The binder covers a surface of a MOSC domain-containing protein from an unclassified Aeromicrobium. This surface is built largely from loops, with some helix and strand, and mixes exposed hydrophobic side chains with several arginines.

Target sequence: MEFEIVSLLVSRVRRYEGRPSEGTAPYDIRDELVDSARVRAHKGLVGDRYFGSRFAFATMTLIAAESIEQLEREIAGDGLFPAANVPFDPALARRNLVTRGLDVDSLARTTFTLDAGRGPIRFRSMTPANPCAWMNTVYAPGAHQALRGHGGIRCEPLDDGELSVGSATITDIVPIPPEELTRRIKAAPTS

Starting 64-residue minibinder: MKITLEIRLSDDSALFTFYDEKGNILGDFTEDFNLKSEKSLKLFAEKVKDGFEDFIDEFVKKNL

The predicted pose of the binder on its target:
Amino acid sequence: MEFEIVSLLVSRVRRYEGRPSEGTAPYDIRDELVDSARVRAHKGLVGDRYFGSRFAFATMTLIAAESIEQLEREIAGDGLFPAANVPFDPALARRNLVTRGLDVDSLARTTFTLDAGRGPIRFRSMTPANPCAWMNTVYAPGAHQALRGHGGIRCEPLDDGELSVGSATITDIVPIPPEELTRRIKAAPTS
Amino acid sequence: MKITLEIRLSDDSALFTFYDEKGNILGDFTEDFNLKSEKSLKLFAEKVKDGFEDFIDEFVKKNL
Repeated sequence: MEFEIVSLLVSRVRRYEGRPSEGTAPYDIRDELVDSARVRAHKGLVGDRYFGSRFAFATMTLIAAESIEQLEREIAGDGLFPAANVPFDPALARRNLVTRGLDVDSLARTTFTLDAGRGPIRFRSMTPANPCAWMNTVYAPGAHQALRGHGGIRCEPLDDGELSVGSATITDIVPIPPEELTRRIKAAPTS
Repeated sequence: MKITLEIRLSDDSALFTFYDEKGNILGDFTEDFNLKSEKSLKLFAEKVKDGFEDFIDEFVKKNL
């Protein structure tokens, strides 16, 4: 199945910390978008703030651009809430990959393989990626609640490789057996 | 019915896991969290509330 990687975010900087009402220091998201990125198995994207996390299952994130576009239609429709940042830029969700043509939320708790033209990379997603309250500040009031179930996924790369913006394929989407999911979650590091 | 919430923290994330009395996972979610940030730590209660609300929404969908 073909889809598109619309953007890749690789950043050493965590920006959505503290009270959302206080906002972030000024920055330009375009400075953190890259055309390609190196993937290391069990570590994530080289140069990213989550690279090498003790929670290997949480080192990479994906979201569908369609989820943010639907959010905009639901919130900005008929002028109920003038949006703070219309049109809504999906990159501001600060997921590593923004995609188009892929049902990203359905990939939670599956394994799958992505190929962005540089060879296949296997992934395991053990959890969805919950939206946070910062969505209310970044997009508009109500965005946090409206994005529930549509915040994308967290995943772990299982192979080394490279991802790039542009056309990609997804193959081998396999649900993680419940017993395996339970075992892997229970084995996650404590401390 | 007894539901157990386990929260595991790392430098960069929080893992929320909800179990039934038999140890089956009823739900699991991750949130951004920074164990080294005073700002992140002061919002811990809000993170817990968000995770619980997400669990309830998923639990209701599965059981109703």

Every structure and binding effect described here is computed, not measured. All changes are to the binder, where three strands and a helix face the target.

## Candidate 1

Together, T17V, Y19W, I25V and D28N are predicted to strengthen binding greatly. Val17 keeps its contact with target Ile185, which the larger ring of Trp19 also reaches, alongside Lys186. Loop residue Val25 adds a backbone hydrogen bond to target Thr182. In the third strand, neutral Asn28 trades a salt bridge with target Arg109 for a hydrogen bond and gains bonds involving the backbone at Met126 and Thr127. No single change can be credited, and all four pass into the current lead.

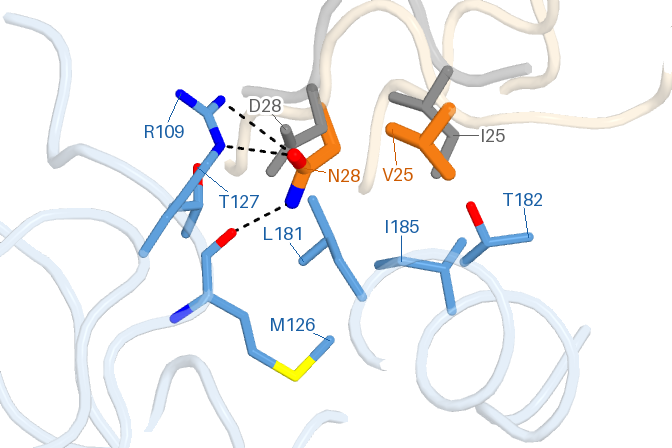
D28N and I25V near target Arg109, Met126, Thr182 and Ile185, with old side chains gray, new ones orange and target residues blue. These views use one predicted model apiece and draw its polar contacts as dashes; some don't hold up in repeat predictions, and the text doesn't count them.

## Candidate 2

Predicted binding is sharply reduced by R8M and D57E. Arg8, in the binder's first strand, hydrogen-bonds to the target backbone at Ile185, Ala188 and Pro189. Methionine has no side-chain donors and rests on target Phe55 instead, a plausible source of the loss. On the helix, Glu57 also leaves target Arg148 for Gln145. Both changes are discarded.

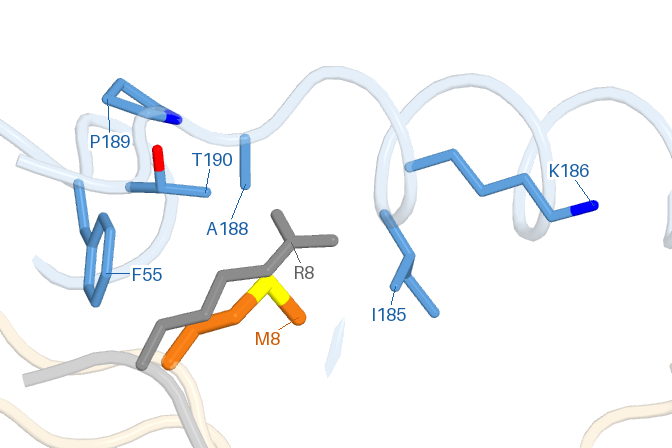
R8M near target Phe55, Ile185, Ala188 and Pro189.

## Candidate 3

The combination of L9F, L15F, D50P and D54P scores below the current lead. Phe9 only grazes the target, while Phe15 adds Ile185 to leucine's contacts with target Phe55 and Phe57. Neither proline holds a steady contact, so Asp54's bonds to target Asn130 and Arg148 disappear. Prolines may also distort the helix.

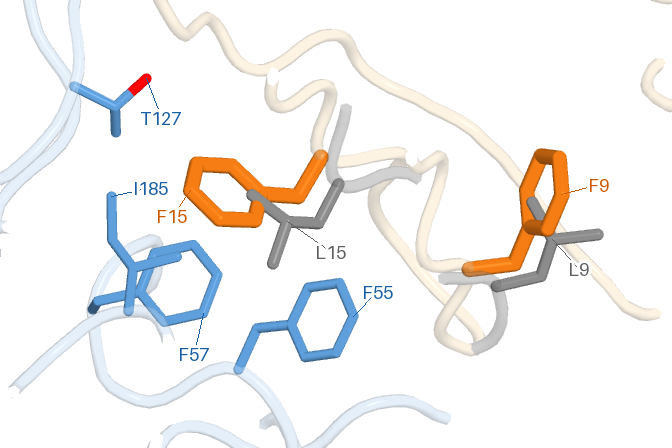
L15F and L9F with target Phe55, Phe57 and Ile185.

## Candidate 4

K39N with L43N is predicted to weaken binding. Loop residue Lys39 lies against target Glu17 and Gly18, and helix residue Leu43 against Gly18 and Arg19. The short, polar asparagines give up nearly all of this, suggesting that this target loop favors longer side chains.

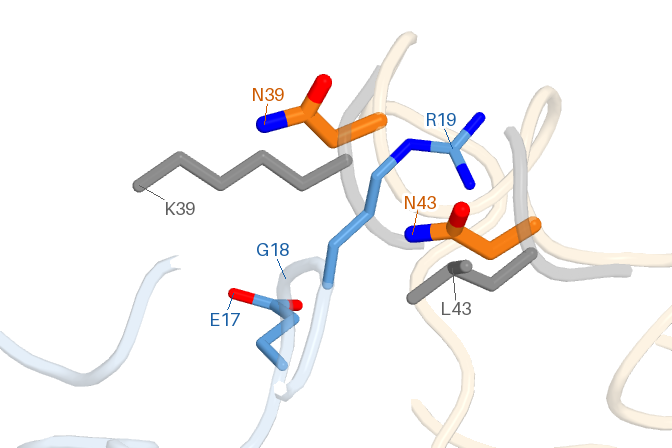
L43N and K39N beside target Glu17, Gly18 and Arg19.

## Candidate 5

Made together, S10G, W19Y, L43Y and D54N are predicted to impair binding. Gly10 largely releases target Phe55, Tyr19 loses Ile185, and Asn54 exchanges the Arg148 salt bridge for a hydrogen bond. Tyr43 extends to target Pro20, but any benefit appears to be outweighed.

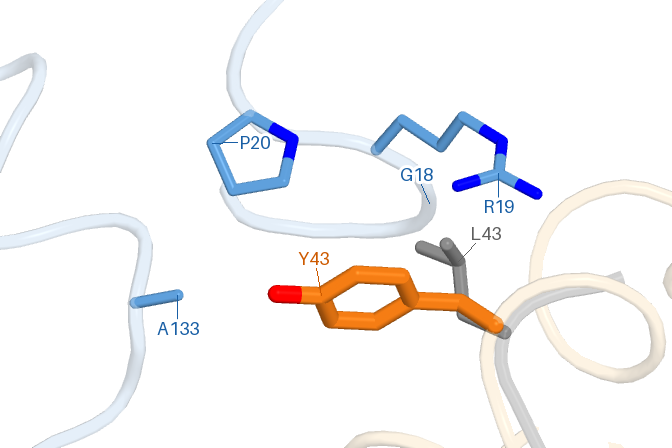
L43Y beside target Gly18, Arg19 and Pro20.

## Candidate 6

With L15M and W19L, both in the second strand, predicted binding is reduced. Met15 still meets target Phe55 and Phe57, whereas Leu19 loses tryptophan's hold on target Ile185 and Lys186. The missing ring is the likelier cause, though it is not tested alone.

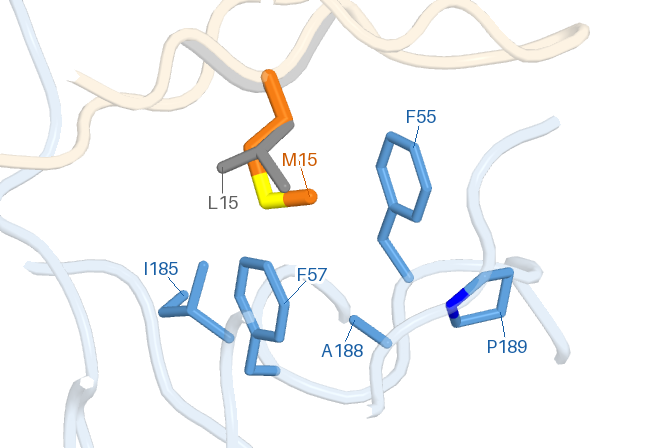
L15M near target Phe55 and Phe57.

## Candidate 7

K42R leaves predicted binding essentially unchanged. This helix position keeps its positive charge, and neither side chain steadily contacts the target. The current lead retains lysine.

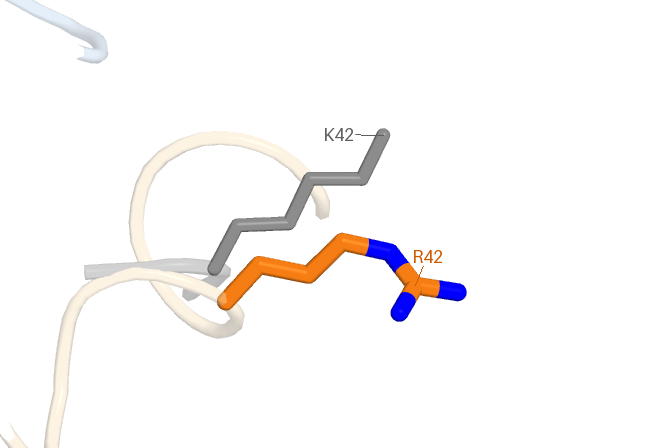
K42R, with no target residue close enough to be drawn.

## Candidate 8

S10V and S13Q are predicted to improve binding. Both serines lie against target Phe55. In the first strand, branched Val10 additionally reaches target Arg54, Pro189 and Ser191. In the second, the longer Gln13 meets target Tyr50 and hydrogen-bonds to Ser53, which binder Asp12 releases. The pair probably fills space that the serines leave open, and both are carried forward.

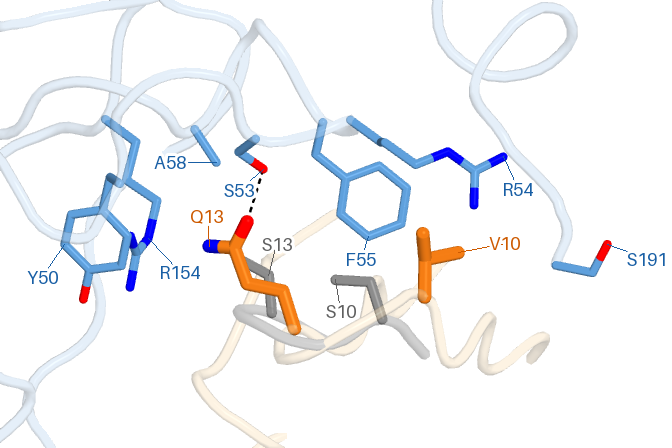
S13Q and S10V among target Tyr50, Ser53, Arg54, Phe55 and Ser191.

## Candidate 9

A design carrying A14W, N28F, F29L and D57Y scores below the current lead. Phe28 gains nonpolar contacts but forfeits asparagine's hydrogen bonds to target Arg109 and Met126. Leu29 slips away from target Pro128 and largely from Asn130. The new rings of Trp14 and Tyr57 find no new partners, so little seems to offset these losses.

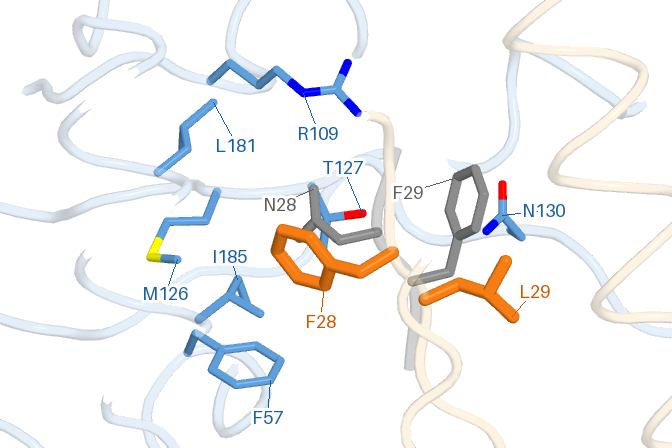
N28F and F29L near target Arg109, Met126, Thr127 and Asn130.

## Candidate 10

D50F alone is predicted to strengthen binding. Aspartate at this helix position scarcely reaches target His144 and Arg148, whereas phenylalanine settles against both, as well as Asn130, Pro131 and Gln145. Although mostly polar, these residues offer flat groups and aliphatic carbons that can suit an aromatic ring. Phe50 joins the current lead.

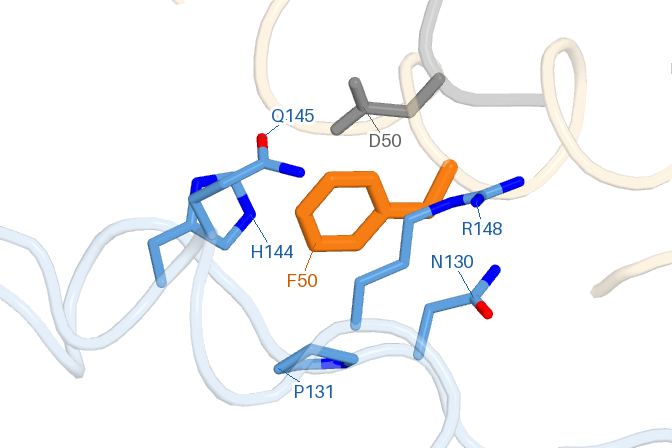
D50F among target Asn130, Pro131, His144, Gln145 and Arg148, with the old binder laid onto the new pose.

## Candidate 11

Predicted binding is about the same with K42R and D54I. Arg42 again has no steady partner. Ile54 replaces the salt bridge to target Arg148 with nonpolar contact, suggesting that this charge pair is dispensable here. Neither change is kept.

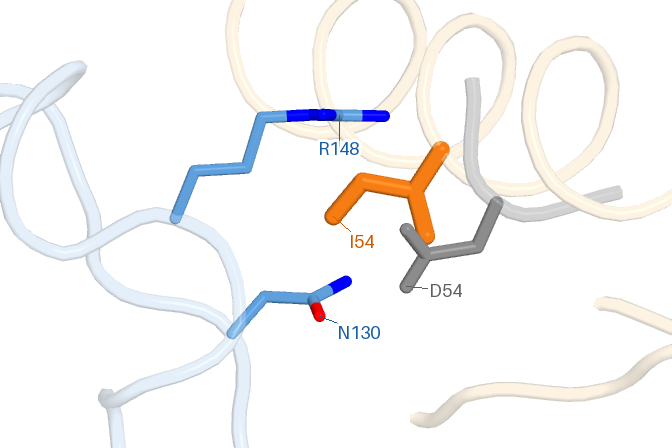
D54I near target Asn130 and Arg148.

## Candidate 12

N28Q, T30R, D54E and D57W are together predicted to impair binding. Gln28 loses the hydrogen bonds to target Arg109. Arg30, in the third strand, brings positive charge close to target Arg14 and Arg154, probably causing repulsion, and binder Asp32 loses its salt bridge to Arg154. Glu54 preserves its pairing with target Arg148, but Trp57 cannot.

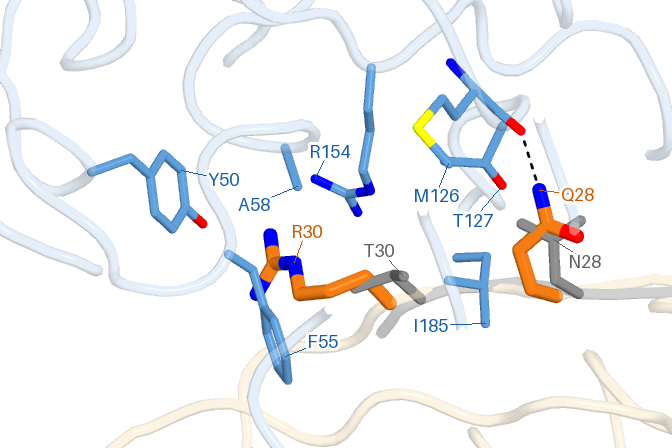
T30R and N28Q near target Phe55, Met126, Thr127 and Arg154.

## Candidate 13

T30V with L43S scores below the current lead. Valine, shaped like threonine, keeps the contacts with target Phe57 and Arg154 and adds Ala58. Little Ser43 loses target Arg19 and only brushes Gly18. That lost coverage may explain the result, although the salt bridge from binder Asp32 to Arg154 also disappears.

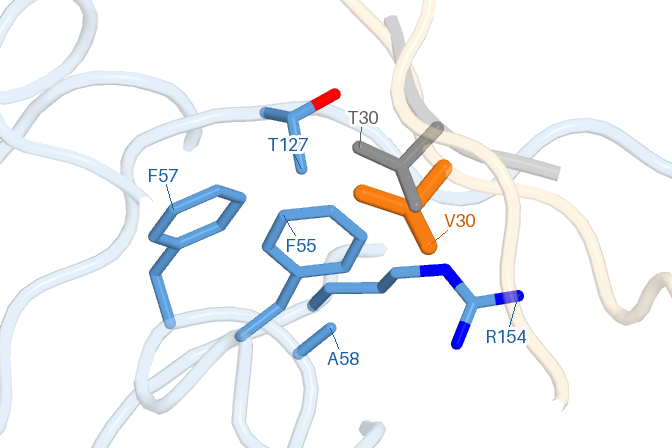
T30V near target Phe57, Ala58 and Arg154.

## Candidate 14

Combining L9S, E31A, D32N and E38S is predicted to weaken binding severely. Position 9 remains marginal to the interface, though serine could loosen the binder's fold. Ala31 cannot hydrogen-bond to target Asn130, and Asn32 keeps a bond to target Tyr50 but loses the Arg154 salt bridge. Ser38 removes a like-charge approach to target Glu17 but also abandons Gly18. These polar losses may add up.

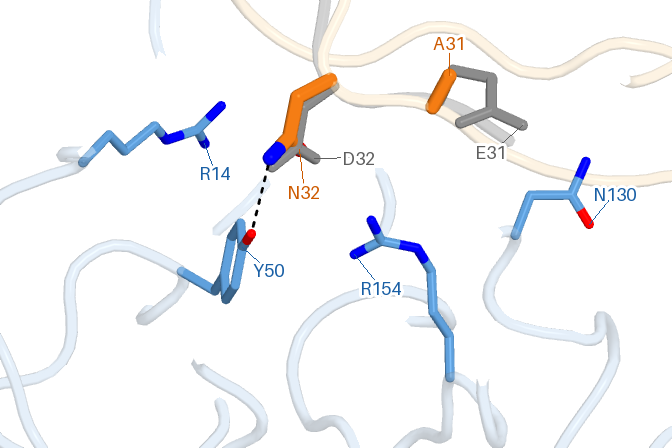
D32N and E31A near target Tyr50, Asn130 and Arg154.

## Candidate 15

N24P greatly reduces predicted binding, and the complex cannot be modelled with confidence. Loop residue Asn24 only grazes target Thr182, so its contacts do not explain the result. Proline might distort the turn that positions binder Gly23 and Val25 for backbone hydrogen bonds.

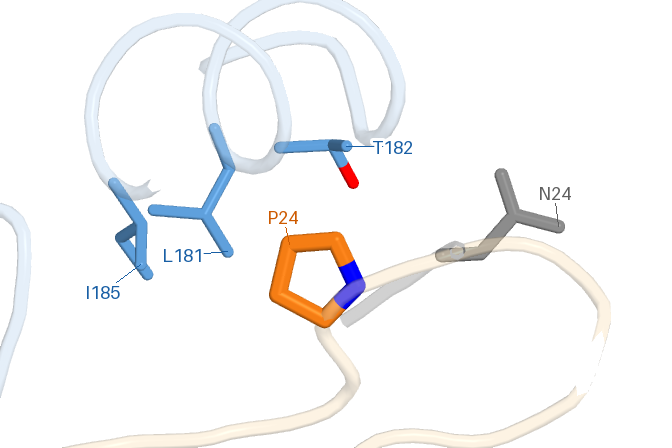
N24P near target Leu181, Thr182 and Ile185, with the variant laid onto the earlier design's pose.

## What the predictions favor

The best design is candidate 10, which carries S10V, S13Q, T17V, Y19W, I25V, D28N and D50F. It scores far above the starting binder and has a confidently predicted interface.

Final sequence: MKITLEIRLVDDQALFVFWDEKGNVLGNFTEDFNLKSEKSLKLFAEKVKFGFEDFIDEFVKKNL

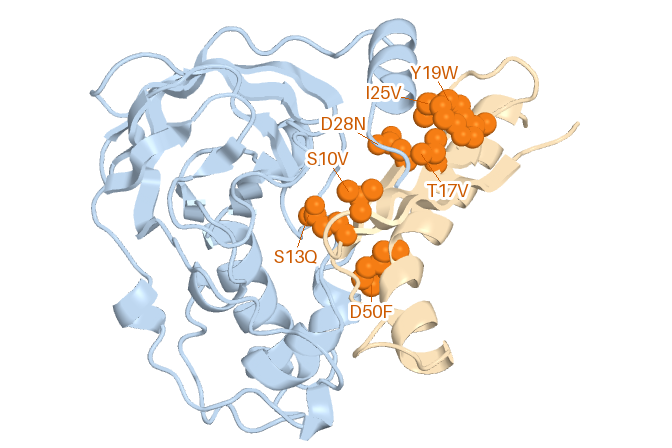
The final complex, with the target pale blue, the binder pale orange and side chains that differ from the start as orange spheres.

The predictions favor nonpolar coverage of several target patches: binder Val10 and Leu15 around Phe55, Val17, Trp19 and Val25 around Ile185, and Leu43 on Gly18 and Arg19. An aromatic ring at binder position 50, beside target Pro131 and His144, is the one gain traced to a single change.

Preferences inferred from grouped changes include binder Arg8 as a donor to the target backbone, Gln13 near target Ser53, Asn28 between target Arg109 and Met126, and acidic residues at 31 and 32 facing target Asn130 and Arg154. Binder positions 42 and 54 show some tolerance. The predictions argue against proline at 24 and, less directly, against prolines in the helix, positive charge at 30 and smaller side chains at 19 or 43.